# A minibinder for an MPN domain-containing protein from Phyllobacteriaceae

Target sequence: MADKDDERGSFGEQPLAVGSAKPPKPHHAGHRDRLRQRFREAGAGALADYELLELLLFRSIPRADTKARAKVLLKKFGSLAEVLGAPEHLLREVEDVGEAAALDLKIVAAAAQRMARGEIKGREILSSWMQVLDYCRAAMAFEDREQFRILFLDKKNALIADEVQQTGTVDHTPVYPREVVRRALELSATAVILVHNHPSGDPTPSRADIEMTKTIIASAKPLGISVHDHIIIGKKAHASMKGLLLI

Starting binder: SNKNLIALLILGALIFVRRQDGGPLTEDDEKFSEKAWEQAKKTPEARKLYIRAVVIVSGIIKEIEENQ

Here is the predicted structure of the unmutated complex.
């Protein structure tokens, strides 16, 4: 429903009509879509620094002219790097850059820095429920078919391996508890997280899913291997067997 | 080009993680997230980078919430 972008005489494209009735002012959504498309087609290198800042601000400043704000930020701080490195309170001195916009700029800056360092250092640590869930959702986002996946973790919950056990077109994907435990031992994992998706969208665990999970737990426990959870990913929802008290 | 891909994936990851805060996504957010996924699907390397960006952004947001 409703075009949520507040329209403010968007810049973007020239009227196509000759000598004519003025076209309606472009919607903020229209301008933003065109800028997003340019970025995707031509890449960040084809965008001026203020245009890249516009992309960063679109989510956080939905009803204002992000071009003007991006240019003010660059003028105040000198460069894109200095905008991203600036303290929140100084960012918020710019009109229409509120708490949400400033915070998102800082999150992007931190993420870029960590990605550069993380590619050098290696493994992700999944130390919170939200990181686990976000990892699982992102990993499963690319799968059209039912897939069973096992996250193998060390005692610090660093991700040792992420392995697909079965990809299939059937409703039931066989998983063998012995193979899960064997692989955990080979990797020196102390914990696992079991994940699979229901491409149909309903994440409700089946009885078979629950029983298979309990068998894996029973097989792993004597060997010092914890099963942290079994997460089922649907289209718009998820189920945690531990959260549902099924395990 | 690698910088372009990383920037797109971080922005897509931010939208993806913020979706979990329970607020509705705007139409713009949904369109951008879909485009980020399209780029991530093109190569195994882009897929890895997107997943990594999601984990990193999620961790940063958690750290911010814990320090408030």
């Amino acid at each position: 429903m409703a075009d949520k972008d507040d329209e403010r005489g968007s810049f973007g494209e020239q009227p196509l009509a000759v000598g004519s009735a003025k076209p309606p002012k472009p919607h903020h959504a229209g301008h933003r879509d065109r800028l997003r498309q340019r970025f995707r087609e031509a890449g960040a290198g084809a965008l001026a620094d203020y245009e890249l800042l516009e992309l960063l601000l679109f989510r956080s400043i939905p009803r204002a002219d992000t071009k003007a704000r991006a240019k003010v930020l660059l003028k105040k701080f000198g460069s894109l790097a200095e905008v991203l490195g600036a303290p929140e309170h100084l960012l918020r001195e710019v009109e229409d850059v509120g708490e949400a916009a400033a915070l998102d700029l800082k999150i992007v800056a931190a993420a870029a820095q960590r990605m550069a360092r993380g590619e050098i250092k290696g493994r992700e640590i999944l130390s919170s429920w939200m990181q686990v869930l976000d990892y699982c959702r992102a990993a499963m986002a690319f799968e059209d078919r039912e897939q069973f996946r096992i996250l193998f973790l060390d005692k610090k919950n660093a991700l040792i391996a992420d392995e697909v056990q079965q990809t299939g077109t059937v409703d039931h994907t066989p998983v063998y508890p012995r193979e899960v435990v064997r692989r955990a031992l080979e990797l020196s994992a102390t914990a696992v997280i079991l994940v699979h998706n229901h491409p149909s969208g309903d994440p409700t665990p089946s009885r078979a899913d629950i029983e298979m999970t309990k068998t894996i737990i029973a097989s792993a426990k004597p060997l010092g291997i914890s099963v942290h959870d079994h997460i089922i990913i649907g289209k718009k929802a998820h189920a945690s067997m531990k959260g549902l008290l099924l395990i | 080009s690698n910088k372009n891909l990383i920037a797109l994936l971080i922005l897509g990851a931010l939208i993806f993680v913020r979706r979990q805060d329970g607020g509705p996504l705007t139409e713009d957010d949904e369109k951008f997230s879909e485009k980020a996924w399209e780029q991530a699907k093109k190569t195994p390397e882009a897929r890895k980078l997107y997943i990594r960006a999601v984990v990193i952004v999620s961790g940063i947001i958690k750290e911010i919430e814990e320090n408030q």

All structures and binding outcomes described here are computed predictions, not measurements.

## Contacts around target Phe39 and across the binder's helices

How does predicted affinity change with alanine in place of binder Asn4?

Prediction: It rises. Asn4, in helix 1, hydrogen-bonds to the backbone of target Ala44 and Gly45. Alanine gives up those bonds but still rests against Ala44, suggesting that a small nonpolar group suits this spot. The mutant becomes the incumbent, the best design so far and the base for further substitutions.

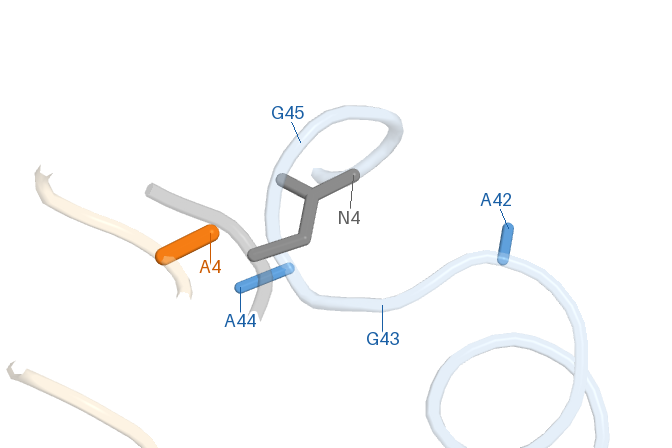
Alanine in place of Asn4 near target Ala44 and Gly45, with the old side chain gray, the new one orange and target residues blue. Dashes in these pictures mark polar contacts in a single prediction; the text follows the consensus of the predictions, so the two can differ.

Weaker or stronger: the binder with leucine in place of Lys35 and arginine in place of Lys62?

Prediction: Much stronger, as modelled. In helix 2, Lys35 meets only target Arg40, a like charge, whereas leucine lies against Arg36, Phe39 and Arg40. In helix 3, Lys62 has no stable partner, whereas arginine reaches target Met130 and forms a salt bridge with Asp134. The binder also shifts position, and either substitution could drive the gain. Both carry forward.

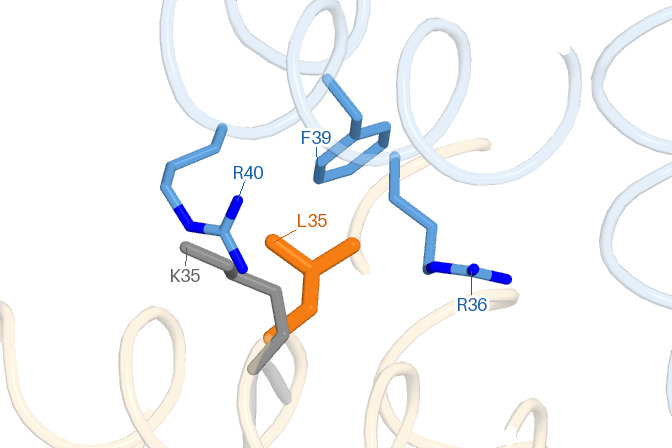
Leucine in place of Lys35 near target Arg36, Phe39 and Arg40, with the old binder overlaid on the new pose.

Do aspartate in place of binder Leu8 and phenylalanine in place of Trp37 compromise binding?

Prediction: Yes, modelled binding suffers badly. Aspartate brings a charge against target Phe39, leucine's former partner, and Ala44, and the binder shifts. Either ring at position 37 contacts target Ala141 and Phe142. Burying the charge is the likelier cost, though the pair does not isolate it. The incumbent stays.

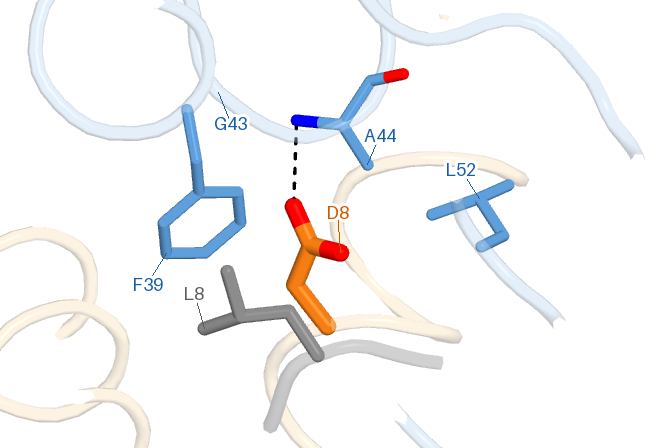
Aspartate in place of Leu8 near target Phe39, Ala44 and Leu52.

What happens to predicted affinity with leucine in place of binder Ala7 and phenylalanine in place of Trp37?

Prediction: It rises. Ala7 has no consistent contact, but the longer leucine reaches target Leu84, and binder Leu8 gains target Leu52 and Leu55. Phe37 keeps tryptophan's partners. Fuller hydrophobic packing plausibly explains the gain, and Phe37's presence here points further to Asp8 as the previous mutant's problem. Both substitutions join the incumbent.

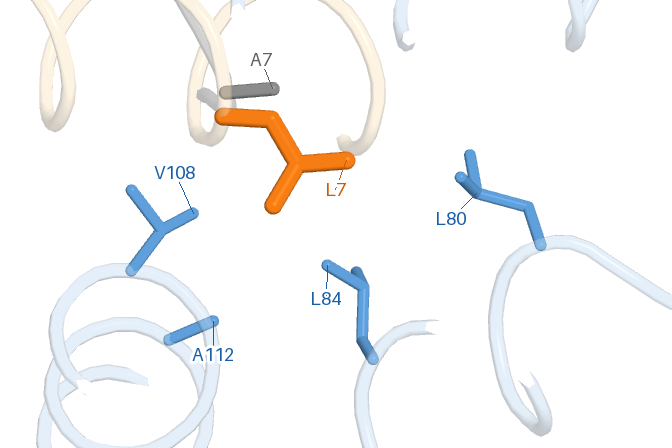
Leucine in place of Ala7 near target Leu80, Leu84, Val108 and Ala112.

## The surfaces at target Phe142, Met115 and Leu55

Weaker or stronger: the binder with methionine in place of Phe37 and alanine in place of Lys41?

Prediction: Neither, as modelled. Methionine keeps the ring's contacts with target Ala141 and Phe142, and alanine, like lysine, touches Phe142. This patch seems to accept varied nonpolar shapes from helix 2. Neither substitution is kept.

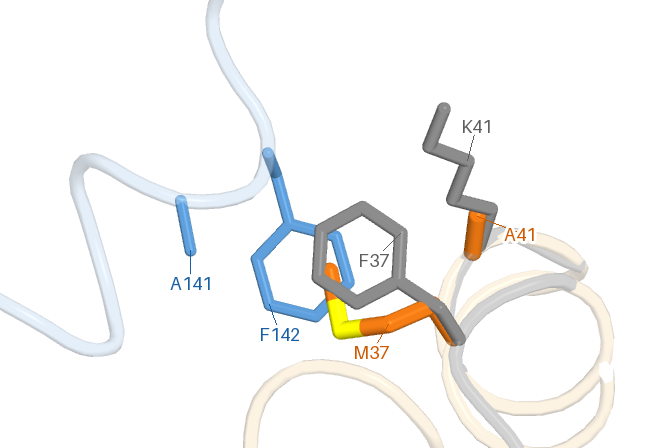
Methionine in place of Phe37 and alanine in place of Lys41 near target Ala141 and Phe142.

Do valine in place of binder Ile6 and lysine in place of Arg52 compromise binding?

Prediction: No, computed binding is intact. Valine retains isoleucine's contact with target Met115. Arg52 hydrogen-bonds to that residue's backbone and forms salt bridges with target Glu119 and Glu124. Lysine instead lies against target Met115, Ile120 and Glu124 and bonds to the Ile120 backbone, perhaps an even trade. The incumbent stays.

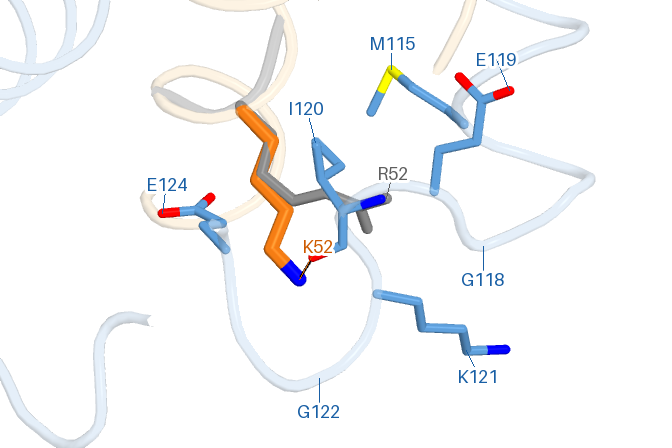
Lysine in place of Arg52 near target Met115, Glu119, Ile120 and Glu124.

How does predicted affinity respond to threonine in place of binder Phe32?

Prediction: It holds steady. The ring sits against target Phe39 and Leu55, while threonine only grazes Arg36, Leu55 and Phe58. Binder Ile6 and Leu8 also lose contacts, but new ones may compensate, including a salt bridge from binder Lys3 to target Asp49. The incumbent keeps Phe32.

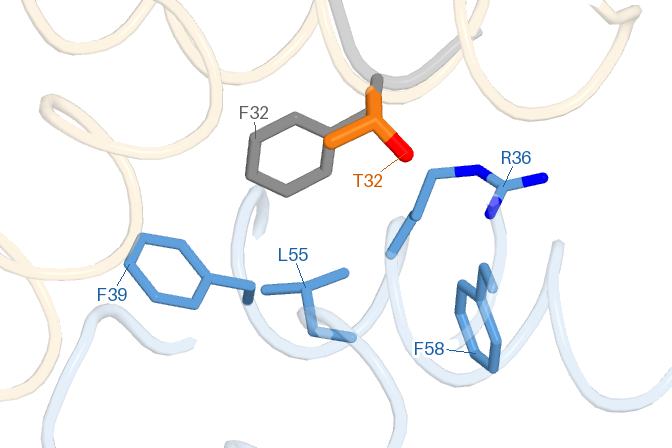
Threonine in place of Phe32 near target Arg36, Phe39, Leu55 and Phe58.

## Binder helix 3, facing target Ile107 to Ile125

Weaker or stronger: the binder with tryptophan in place of Leu49 and leucine in place of Ile56?

Prediction: Neither, by computation. Tryptophan takes over Leu49's contact with target Met115. Leu56 keeps target Arg114 and Met115 but loses Ala111. Both positions remain hydrophobic, which may be enough here. The incumbent is unchanged.

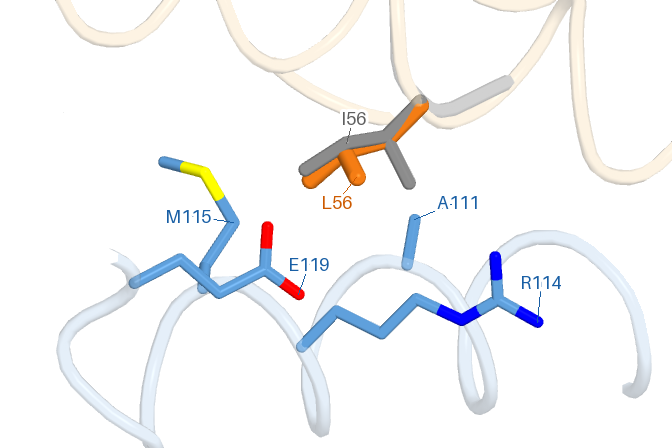
Leucine in place of Ile56 near target Ala111, Arg114 and Met115.

Do leucine in place of binder Ile56 and tryptophan in place of Val57 compromise binding?

Prediction: Yes, expected binding is far weaker. Leu56 now retains only target Met115. Val57 brushes target Ile107 and Ala111, whereas tryptophan finds no lasting partner. Since the preceding mutant tolerates Leu56, suspicion falls on tryptophan, whose bulk may disturb how the helices fit together. Both substitutions are dropped.

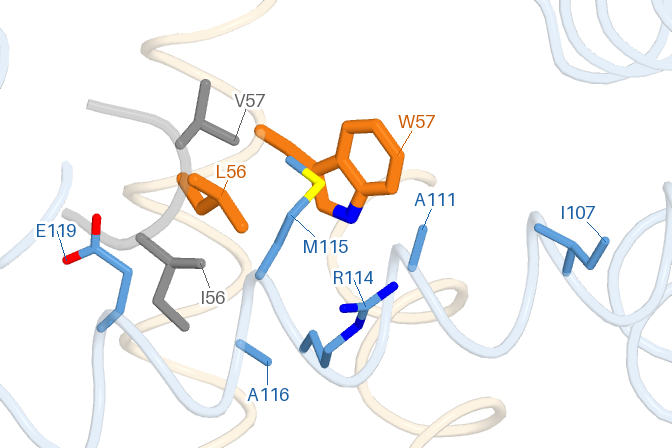
Leucine in place of Ile56 and tryptophan in place of Val57 near target Ile107, Ala111 and Met115.

What does leucine in place of binder Arg52 do to predicted affinity?

Prediction: It stays about level. Arginine's salt bridges and backbone hydrogen bond give way to packing against target Met115 and Ile125, and binder Val55 also reaches Ile125. Exposed salt bridges often contribute little because water competes for the charges, so nonpolar contact may serve equally well. Arg52 remains.

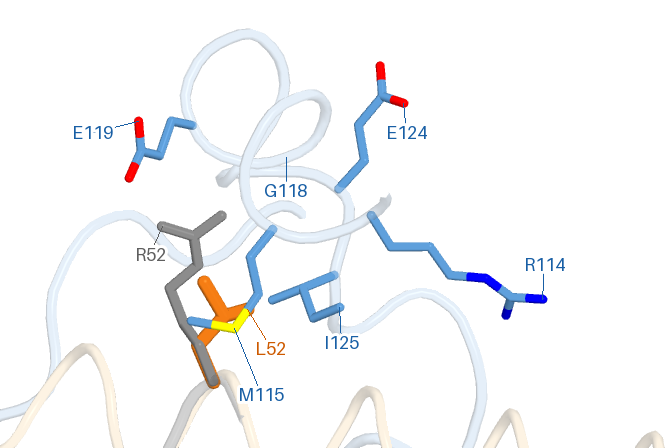
Leucine in place of Arg52 near target Met115, Glu119, Glu124 and Ile125.

Weaker or stronger: the binder with glycine in place of Ser33 and leucine in place of Arg52?

Prediction: Neither, as modelled. Position 33, in helix 2, has no persistent target contact with either residue. Leu52 again forgoes arginine's polar bonds, this time settling against target Ile120 and Glu124, which suggests it has several ways to fit. The incumbent stands.

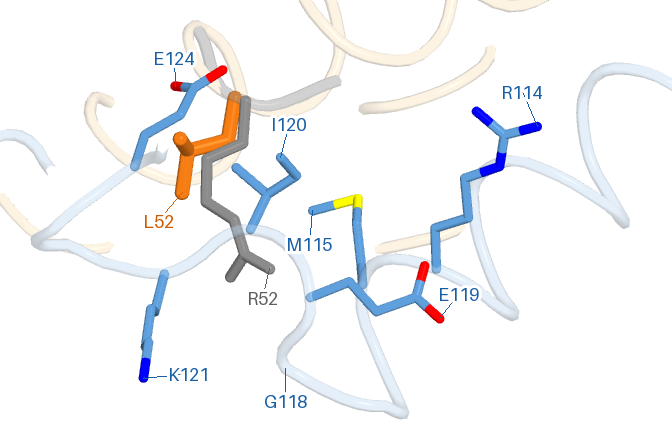
Leucine in place of Arg52 near target Met115, Ile120 and Glu124.

Do glutamate in place of binder Arg52 and leucine in place of Ala53 compromise binding?

Prediction: No, predicted binding is about the same. Glutamate loses arginine's salt bridges and touches target Ile125, while leucine keeps alanine's contact with target Met115. Tolerance even of charge reversal suggests that position 52 need not be positive. Neither substitution carries forward.

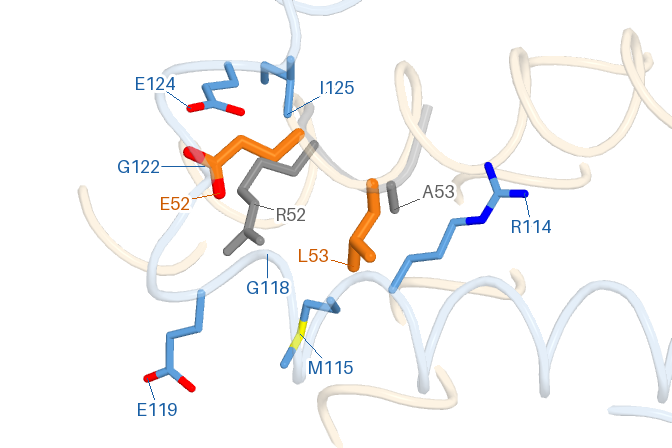
Glutamate in place of Arg52 and leucine in place of Ala53 near target Met115, Glu124 and Ile125.

## Charged target residues and the packing beside them

How does predicted affinity change with isoleucine in place of binder Asp28 and leucine in place of Val57?

Prediction: It falls. Asp28, in helix 2, pairs with target Arg32 and Arg36 and rests on Phe58, but isoleucine only skims Arg32 and Phe58. Leu57 meets target Ala111 more fully than valine does. The lost salt bridges, the added bulk at 57, or both could be responsible. The incumbent stays.

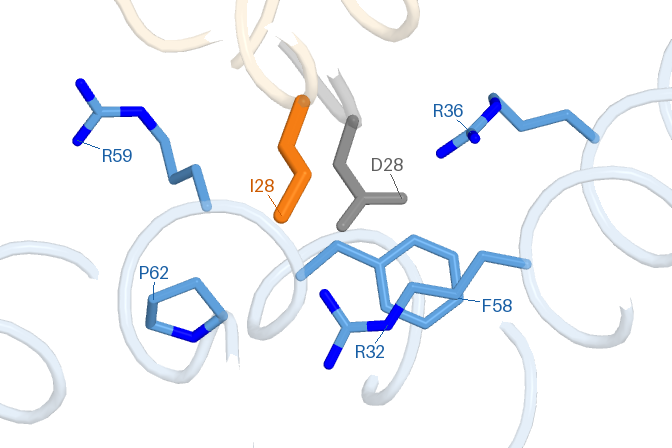
Isoleucine in place of Asp28 near target Arg32, Arg36 and Phe58.

Weaker or stronger: the binder with proline in place of Leu14 and tyrosine in place of Lys41?

Prediction: Much weaker, as computed. Leu14 lies against target Asp104 and Ile107, while proline loses both and scarcely reaches Arg59. Tyrosine preserves lysine's contact with target Phe142. Proline is the likelier cause, since it lacks the backbone hydrogen-bond donor needed midway along helix 1. The mutant is set aside.

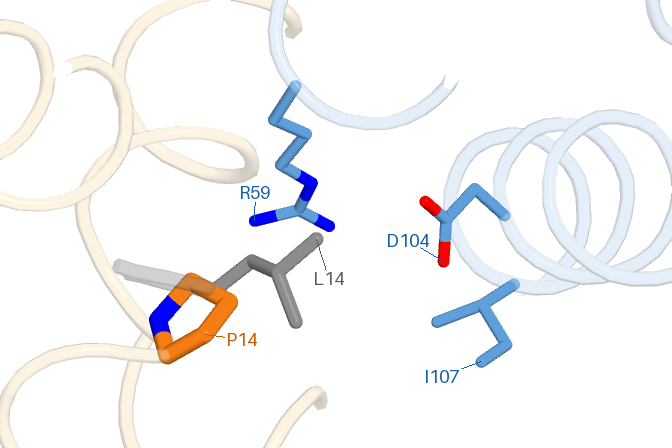
Proline in place of Leu14 near target Arg59, Asp104 and Ile107.

Do phenylalanine in place of binder Ala4 and tyrosine in place of Ser58 compromise binding?

Prediction: Yes, modelled binding weakens. Position 4 still touches target Ala44 and Leu52, and position 58 still touches target Asp134. However, binder Leu8 loses target Leu52 and Leu55, and binder Phe32 loses target Phe39. Either ring may crowd the interface, but similar losses are tolerated with Thr32, so the contacts leave the cause unclear. The incumbent holds.

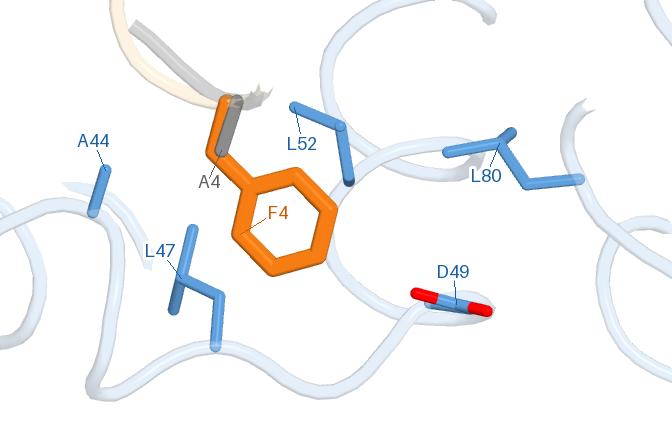
Phenylalanine in place of Ala4 near target Ala44, Leu47 and Leu52.

What happens to predicted affinity with tyrosine in place of both binder Thr26 and Arg47?

Prediction: It falls. Thr26, in a loop, grazes target Arg59, while tyrosine lies against Arg59 and Ser60. In helix 3, Arg47 contacts target Phe142 and forms a salt bridge with Glu143. Tyrosine trades these for a hydrogen bond to the backbone of target Ala139. That trade may be the cost, though neither substitution is tested alone. Neither is kept.

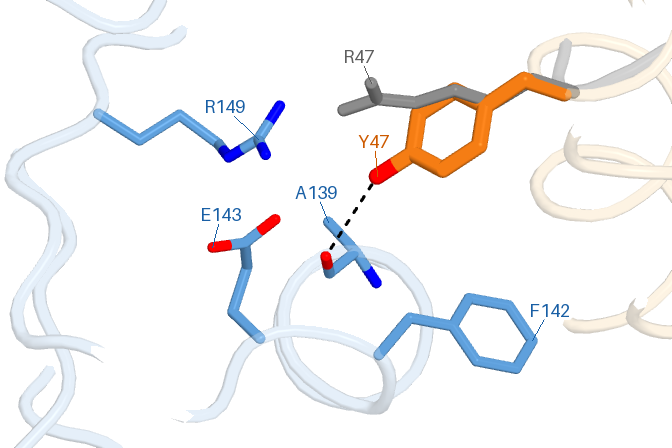
Tyrosine in place of Arg47 near target Ala139, Phe142 and Glu143.

## The whole interface

The best design carries Ala4, Leu7, Leu35, Phe37 and Arg62. It is predicted to bind far better than the starting binder, and its interface is modelled with confidence.

Final binder: SNKALILLLILGALIFVRRQDGGPLTEDDEKFSELAFEQAKKTPEARKLYIRAVVIVSGIIREIEENQ

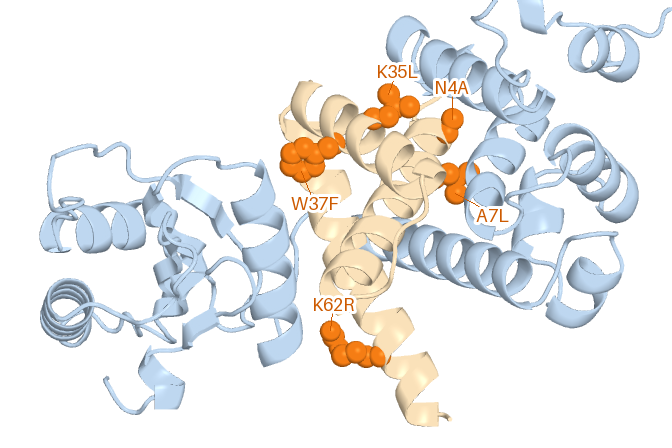
The final complex, with the target pale blue, the binder pale orange and side chains that differ from the start as orange spheres.

The predictions favor a broad hydrophobic face. In binder helix 1, small Ala4 accompanies aliphatic side chains at 7, 8, 10 and 14, together covering target Phe39, Leu52, Leu84, Ile107 and Ala111. Binder Leu35 adds packing at target Phe39, a nonpolar residue at 37 meets target Phe142, and binder Ile56 and Ile60 line the target helix around Arg114.

Around this face, the favored design has complementary charges: binder Asp28 for target Arg32 and Arg36, binder Arg47 for target Glu143, and binder Arg62 for target Asp134, although none is varied alone. Binder position 52 is permissive, and 6, 32 and 49 each tolerate an alternative. Judging from paired substitutions, the predictions favor avoiding negative charge at 8, proline at 14, extra bulk at 57, and aromatic rings at 4 and 58 together.